User: Which surface of the ubiquitin-binding YukD-like protein from Streptococcus does this nanobody cover?

Target: MNPQTITIELAFRNQNFDVMIPTAVTINRLKILLREALVLKEIHLPEQFDLVLKNKPFSLAPSALISEYPIGNGDQFEIVTSVE

Starting nanobody: QVQLVESGGGLVQPGGSLRLSCAASGFTFSSYGMNWVRQPPGKGLEWVSGISSDGSSTTYADSVEGRFTIIRDNDKKMVYLQMTSLKTEDTAVYYCAKDDVYDKGGKDRIIIKDSEGQGTQVTVSS

Here is the predicted structure of the unmutated complex.
Amino acid sequence: MNPQTITIELAFRNQNFDVMIPTAVTINRLKILLREALVLKEIHLPEQFDLVLKNKPFSLAPSALISEYPIGNGDQFEIVTSVE
Amino acid sequence: QVQLVESGGGLVQPGGSLRLSCAASGFTFSSYGMNWVRQPPGKGLEWVSGISSDGSSTTYADSVEGRFTIIRDNDKKMVYLQMTSLKTEDTAVYYCAKDDVYDKGGKDRIIIKDSEGQGTQVTVSS
């Protein structure tokens, strides 16, 4: 079974990115990967941030795989920092 | 600095075929997985296909599986996308993309597609 990679929109402040993410990872692991990838694009996230799914009524359990949710191409995520 | 140059797009009728090419430079090509992504008119980016750094593993979006084939040539630093049985829904600008996280066996892949590339336009129209 090949792992699925999906394309999502990722919003942070006034920036919007198109990002391809793996689905066979937990939300916690995805946050680590996103922070690493964004450093290469000269974007530095704090260690504490939330990754929230826009326009869908469910939240993601930190230890569940992305593939366990009805999340697919074109879904929108937002990075929300704990600093107001 | 990383450079990826796409070519091979064009206007084709439904059911037709095209082969896209991507020339890579500015990084150790054989150390990274490579991908094709596309942007349909008025929509966000959609991942199409990926290939591991050594070419041993390929993956495809459900919408293209069975119709598209991703190929790489590490000696020439090239990635290709062979497209067959093209549909109007395949109309998009196609971009070649390097994984932004180092390939550790092909599982942990993040690609942030910035807007700096030109891409190659594929138009499927009757």
């Amino acid at each position: 079974m090949n792992p699925q990679t999906i394309t999502i929109e990722l919003a942070f402040r006034n920036q919007n990115f198109d990002v391809m993410i793996p689905t066979a990872v937990t939300i916690n692991r995805l946050k680590i990967l996103l922070r690493e990838a964004l450093v290469l694009k000269e974007i530095h996230l704090p260690e504490q941030f939330d990754l929230v799914l826009k326009n869908k009524p469910f939240s993601l359990a930190p230890s569940a795989l992305i593939s366990e949710y009805p999340i697919g191409n074109g879904d929108q995520f937002e990075i929300v920092t704990s600093v107001e | 600095q990383v450079q990826l140059v796409e070519s091979g797009g064009g206007l084709v009728q439904p059911g037709g075929s095209l082969r896209l090419s991507c020339a890579a430079s500015g990084f150790t090509f054989s150390s990274y997985g490579m991908n094709w992504v596309r942007q349909p008119p008025g929509k966000g980016l959609e991942w199409v296909s990926g290939i591991s750094s050594d070419g041993s593993s390929t993956t495809y979006a459900d919408s293209v599986e069975g119709r598209f084939t991703i190929i790489r040539d590490n000696d020439k630093k090239m990635v290709y996308l062979q497209m067959t049985s093209l549909k109007t829904e395949d109309t998009a600008v196609y971009y070649c993309a390097k994984d932004d996280v180092y390939d550790k066996g092909g599982k942990d892949r993040i690609i942030i597609k910035d807007s700096e590339g030109q891409g190659t336009q594929v138009t499927v129209s009757s």

Advisor: It covers the target strand from F17 to P22 and the neighbouring helical stretch from R29 to K41. Numbering is sequential along each chain, with no antibody scheme, and all substitutions and positions above 90 are the binder's. Every structure and binding verdict here comes from computation rather than experiment. Each variant is compared with the reference, the best design so far.

User: After D100K, D108G and D114E, does predicted binding go down?

Advisor: Yes, it goes down. In the reference, D100 and D114 form salt bridges with target K41, while D108 pairs with target R29 and rests on target L33. The variant cannot be placed reliably. Reversing one charge and deleting another beside basic residues is a plausible cause, but no substitution is isolated.

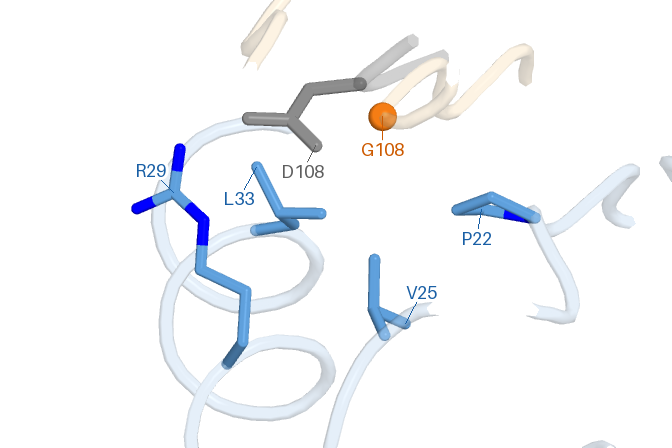
D108G is shown near target R29 and L33, with the old side chain gray, the new one orange and target residues blue. Each close-up shows one of several predicted models, with close polar atoms joined by dashes; the description keeps to bonds found in a majority of the models.

User: Tag the I112P prediction: better, worse or tie.

Advisor: Worse. I112 lies between strand and helix, against target F17, V19, A37, L38 and K41. With proline, no dependable pose emerges. Its ring probably fills this largely hydrophobic groove poorly and constrains the backbone.

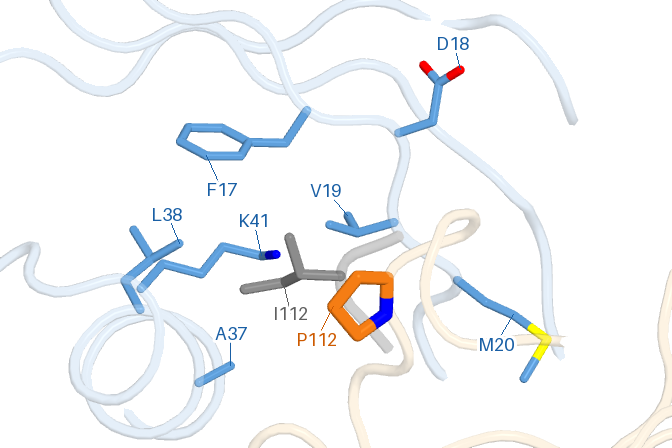
I112P is shown with target F17, V19, A37 and L38.

User: Suppose I introduce R109I, I110L and I111D. What happens to binding?

Advisor: Predicted binding decreases. R109 only grazes the target, but I110 nestles among target I21, L33, L34 and A37, and I111 meets target M20 through both packing and a backbone hydrogen bond. The variant's placement is uncertain. Aspartate beside a nonpolar methionine is one suspect among these changes.

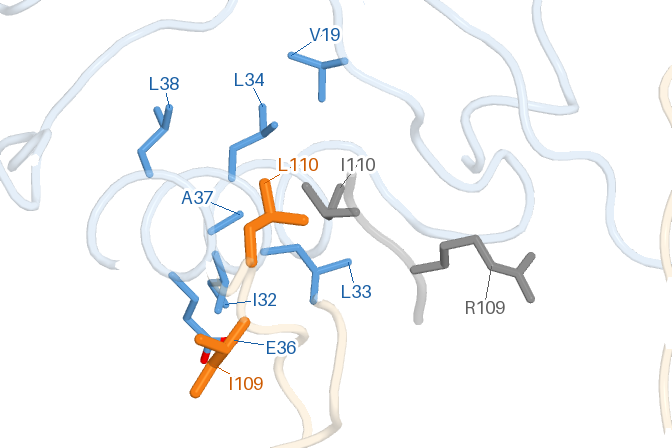
I110L and R109I are overlaid on the reference pose near target L33, L34 and A37.

User: Does I112Q lower predicted binding?

Advisor: Yes, it does. Isoleucine's fit against target F17, V19 and the helix gives way to an unresolved pose. Glutamine lacks proline's backbone constraint, so this suggests that the branched, nonpolar side chain itself matters.

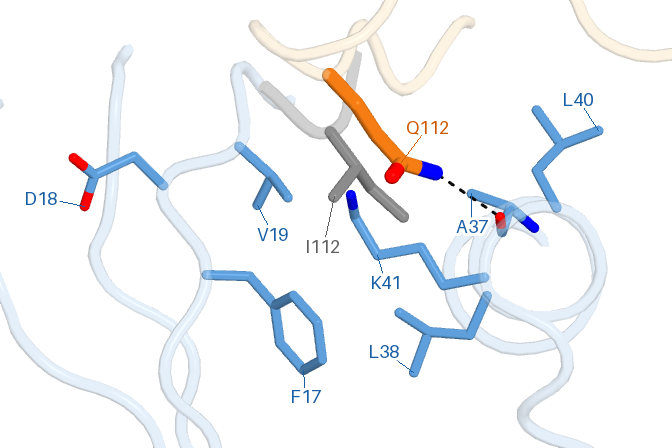
I112Q is shown with target F17, V19, L38 and K41.

User: Is I110P predicted to be better, worse or a tie?

Advisor: Worse. I110 spans target I21 on the strand and L33, L34 and A37 on the helix, whereas the proline variant has no trustworthy pose. Proline may both reduce that packing and distort the adjacent backbone pairing.

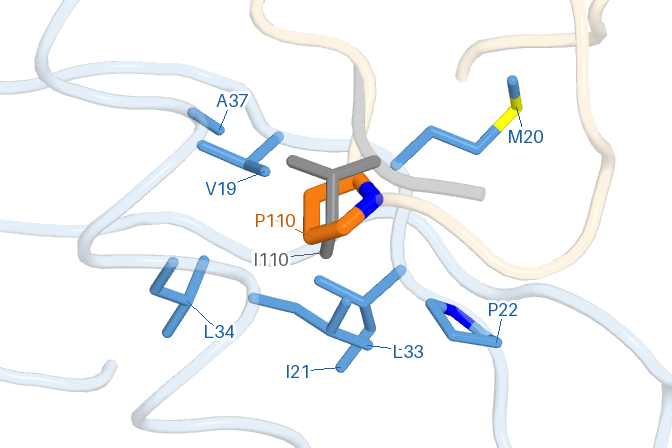
I110P is shown with target I21, L33, L34 and A37.

User: What happens with V101G, K113R and D114G?

Advisor: Predicted binding stays about level, so the reference is unchanged. G101 gives up valine's packing on target L33 and A37, and G114 loses the salt bridge to target K41. R113 keeps the backbone hydrogen bond to target D18 and adds packing there, while Y102 settles against target E36. Gains may offset losses.

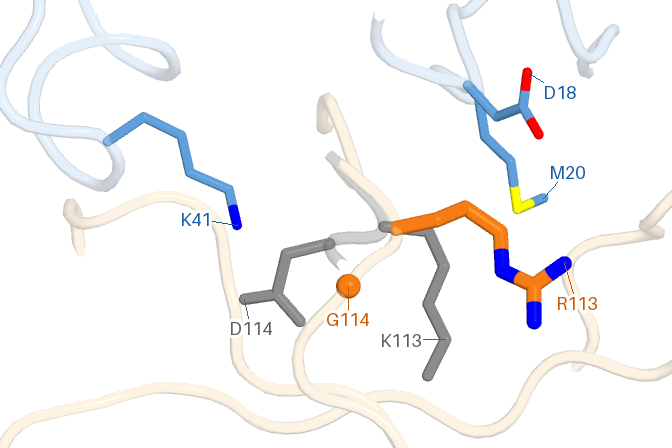
K113R and D114G are shown with target D18, M20 and K41.

User: After D108S, I110A and K113R, is binding expected to fall?

Advisor: Yes, it is, and no clear pose emerges. Serine cannot reproduce D108's salt bridge with target R29, and alanine offers much less surface than I110 to target I21 and L34. Either loss could matter, and K113R's share is unknown.

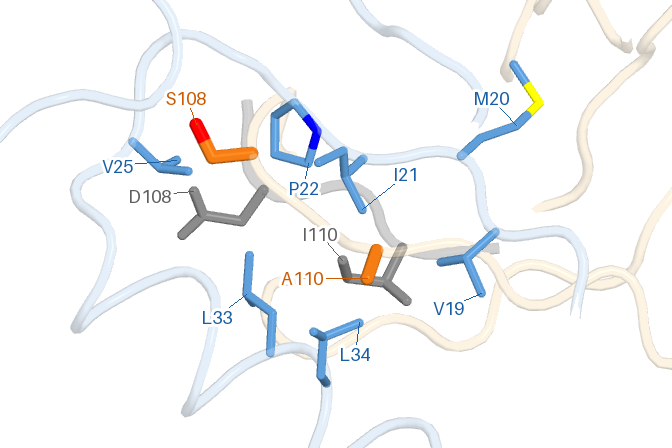
I110A and D108S are shown with target I21, P22, L33 and L34.

User: Tag K113L: better, worse or tie.

Advisor: Better in the prediction, and it becomes the reference. Like lysine, leucine makes the backbone hydrogen bond to target D18, but it also lies against target D18 and M20. A compact nonpolar side chain seems to cover this face of the strand more effectively.

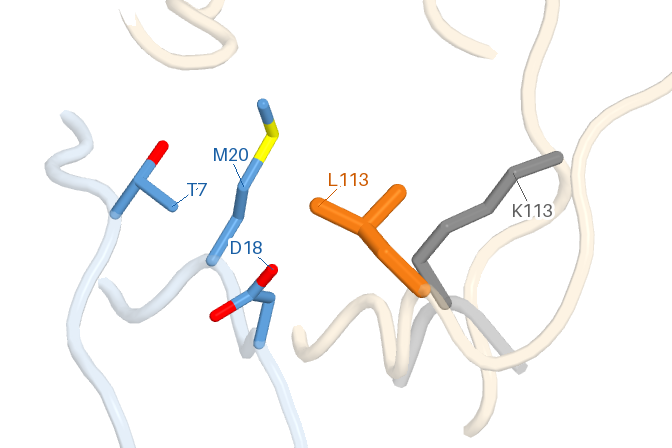
K113L is shown with target T7, D18 and M20.

User: If I introduce K104D, R109K and L113K, what happens?

Advisor: Predicted binding decreases sharply, leaving no reliable pose. K104 sits near the like charge of target R29 but forms a salt bridge with target E36, which aspartate could repel. R109 barely reaches the strand, and L113K undoes the leucine substitution. Since the starting design has a defined pose with K113, that reversal is unlikely to explain everything.

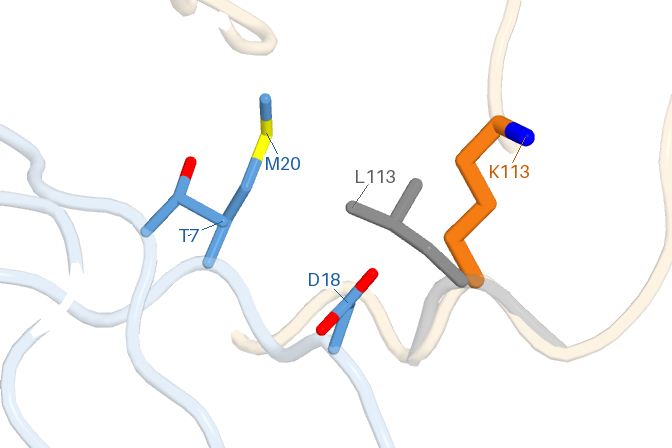
L113K is shown with target T7, D18 and M20.

User: With D100G, K107G and I111L, does predicted binding go down?

Advisor: No, it goes up, and all three carry forward. G100 only skims target A37, where aspartate packs, and G107 loses a faint touch on target P22. L111 preserves the backbone bond and packing with target M20. E116 gains a salt bridge to target K41, while binder V37, L45 and W47 lose contacts with target M20, T7 and T5, respectively. Glycine might let the loop settle differently, or leucine fit better, but the contacts do not decide this.

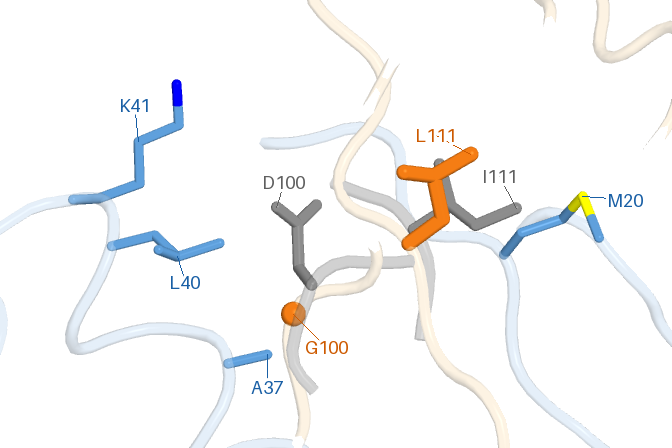
I111L and D100G are shown with target M20, A37, L40 and K41.

User: Better, worse or tie for G33A, G100D and L111I?

Advisor: Predicted to be far worse. Binder position 33 makes no lasting contact either way, D100 merely brushes the helix, and I111 retains leucine's contacts with target M20. L113 gains packing on that methionine, but V101 leaves target E36 and E116 loses target K41. The reversals suggest that G100, L111 or both matter, though alanine could act within the nanobody.

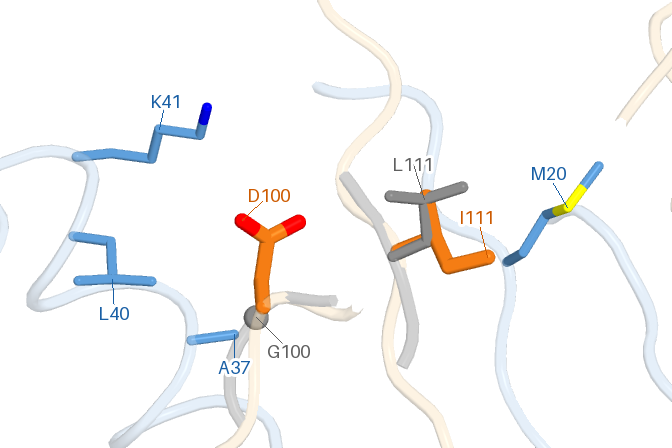
L111I and G100D are shown with target M20, L40 and K41.

User: What do G100V, Y102I and D108S do to binding?

Advisor: Modelled binding decreases greatly. V100 adds packing on target A37 and L40, but I102 loses tyrosine's hydrogen bond to target E36, which involves backbone atoms. S108 loses aspartate's hold on target R29 and L33. I110 and I112 also lose contact with target A37 and L38, respectively, so the damage seems to reach the hydrophobic centre.

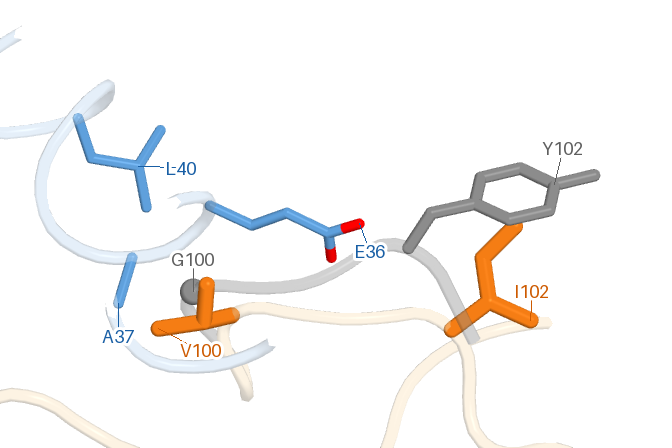
G100V and Y102I are shown with target E36, A37 and L40.

User: Does predicted binding drop after G100F, D108Q and R109F?

Advisor: Yes, steeply, and the pose shifts. F100 hardly reaches target L40. Q108 trades the salt bridge to target R29 for packing on target P22 and V25, and F109 rests on target T5 and M20. D99 replaces E116 as the partner of target K41. The new packing apparently cannot repay the lost charge pair and the rearrangement.

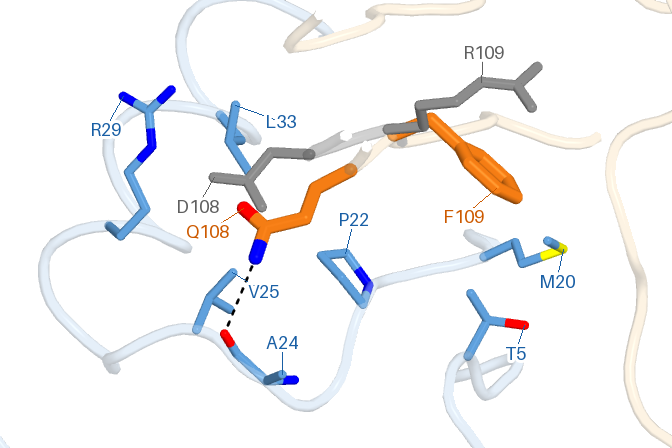
D108Q and R109F are shown with target T5, M20, P22, V25 and R29.

User: Tag the variant with G100D, L111I and L113F.

Advisor: Worse, as computed. D100 gains a salt bridge with target K41 as E116 loses one, and V101 leaves target L33. I111 and F113 keep the leucines' contacts with target M20 and D18. New contacts, including K104 with target E36, do not rescue it. Restoring D100 and I111 again accompanies a decline, though again alongside another substitution.

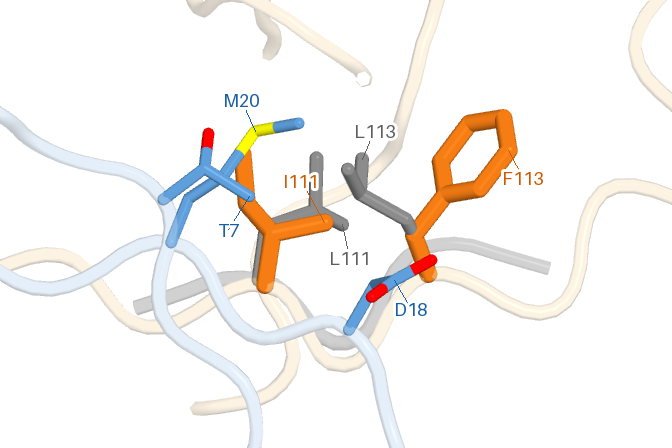
L113F and L111I are shown with target T7, D18 and M20.

User: Suppose I introduce G106T. What happens?

Advisor: Predicted binding increases, making this the reference. Glycine has no stable contact, whereas threonine hydrogen-bonds to target R29. D103 also pairs with that arginine, and D99 packs against target L40 and forms a salt bridge with target K41. Some packing on target V19, M20 and L33 is lost. Threonine may help both by supplying a polar partner and by steadying the loop.

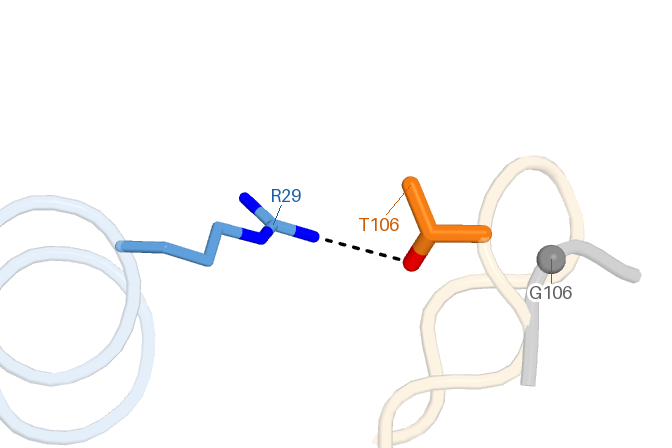
G106T is shown with target R29.

User: After D103A, I112V and L113K, does predicted binding go down?

Advisor: Yes, by a wide margin, and the pose becomes uncertain. Alanine removes a charge paired with target R29, valine shortens the side chain facing target F17, A37 and K41, and lysine replaces the leucine covering target D18 and M20. Each could contribute.

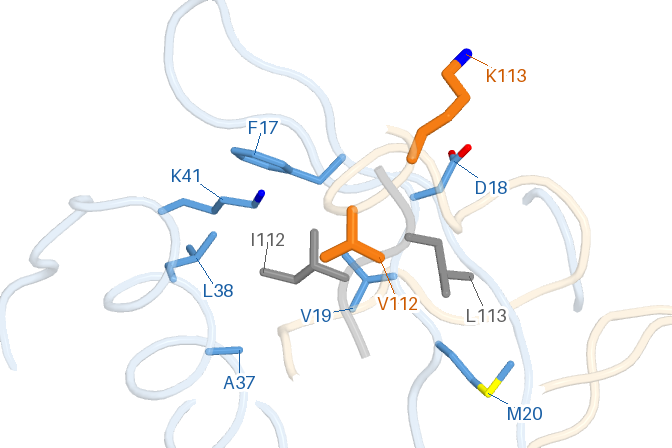
I112V and L113K are overlaid on the reference pose near target F17, D18, M20 and A37.

User: Is R109F better, worse or a tie?

Advisor: Worse in the prediction. Arginine lightly touches target M20, I21 and P22. Phenylalanine presses on that methionine while L113 loses contact with it, although I110 gains target V19. The ring may be displacing useful packing.

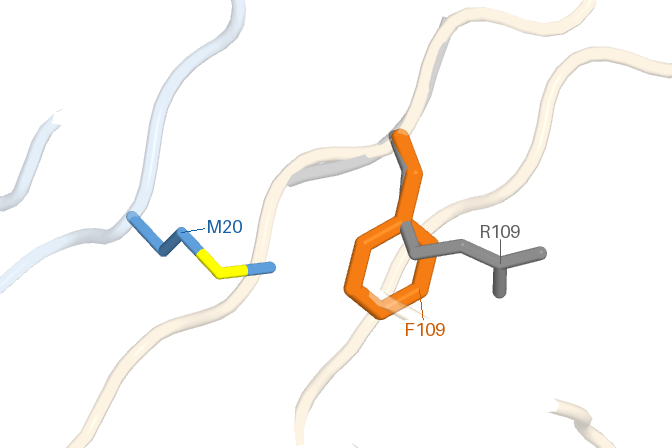
R109F is shown with target M20.

User: What happens to binding with R109Y?

Advisor: It is predicted to decrease sharply. Tyrosine exchanges arginine's glancing strand contacts for packing on target T5, which does not explain so large a drop. Both aromatics fare poorly, so arginine's charge or flexibility may matter.

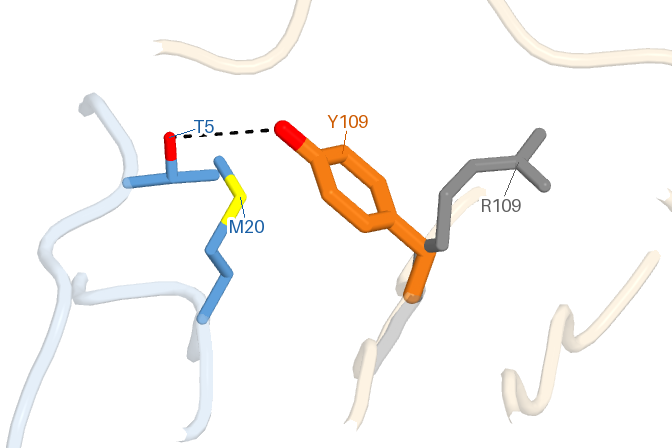
R109Y is shown with target T5 and M20.

User: Which design ranks highest overall?

Advisor: The one carrying D100G, G106T, K107G, I111L and K113L. Its predicted binding is far better than the starting design's, and its interface is modelled with confidence.

Final nanobody: QVQLVESGGGLVQPGGSLRLSCAASGFTFSSYGMNWVRQPPGKGLEWVSGISSDGSSTTYADSVEGRFTIIRDNDKKMVYLQMTSLKTEDTAVYYCAKDGVYDKGTGDRILILDSEGQGTQVTVSS

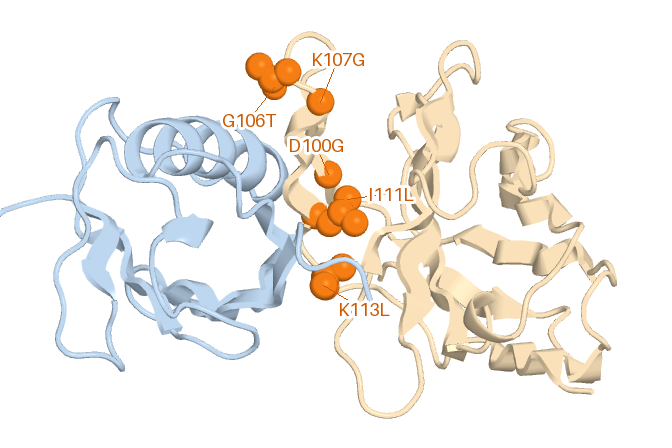
The whole final complex is shown with the target pale blue, the binder pale orange and side chains that differ from the start as orange spheres.

User: What does this target want from a binder?

Advisor: The predictions favor a hydrophobic segment paired with the target strand. Isoleucines at 110 and 112 fill the groove between strand and helix, while the backbones of 111 and 113 hydrogen-bond to target M20 and D18. Leucine is favored over lysine at 113, whereas L111 is supported only together with the glycines at 100 and 107.

Around that core, the predictions favor polar and acidic partners for basic residues: T106, D103 and D108 for target R29, and D99 and D114 for target K41. Only T106 is tested alone among these, and one variant loses D114 with little net change.

They argue against proline at 110 or 112, glutamine at 112, and phenylalanine or tyrosine at 109. Less directly, combined substitutions warn against shrinking the core isoleucines, putting aspartate at 111 or removing the acid at 108.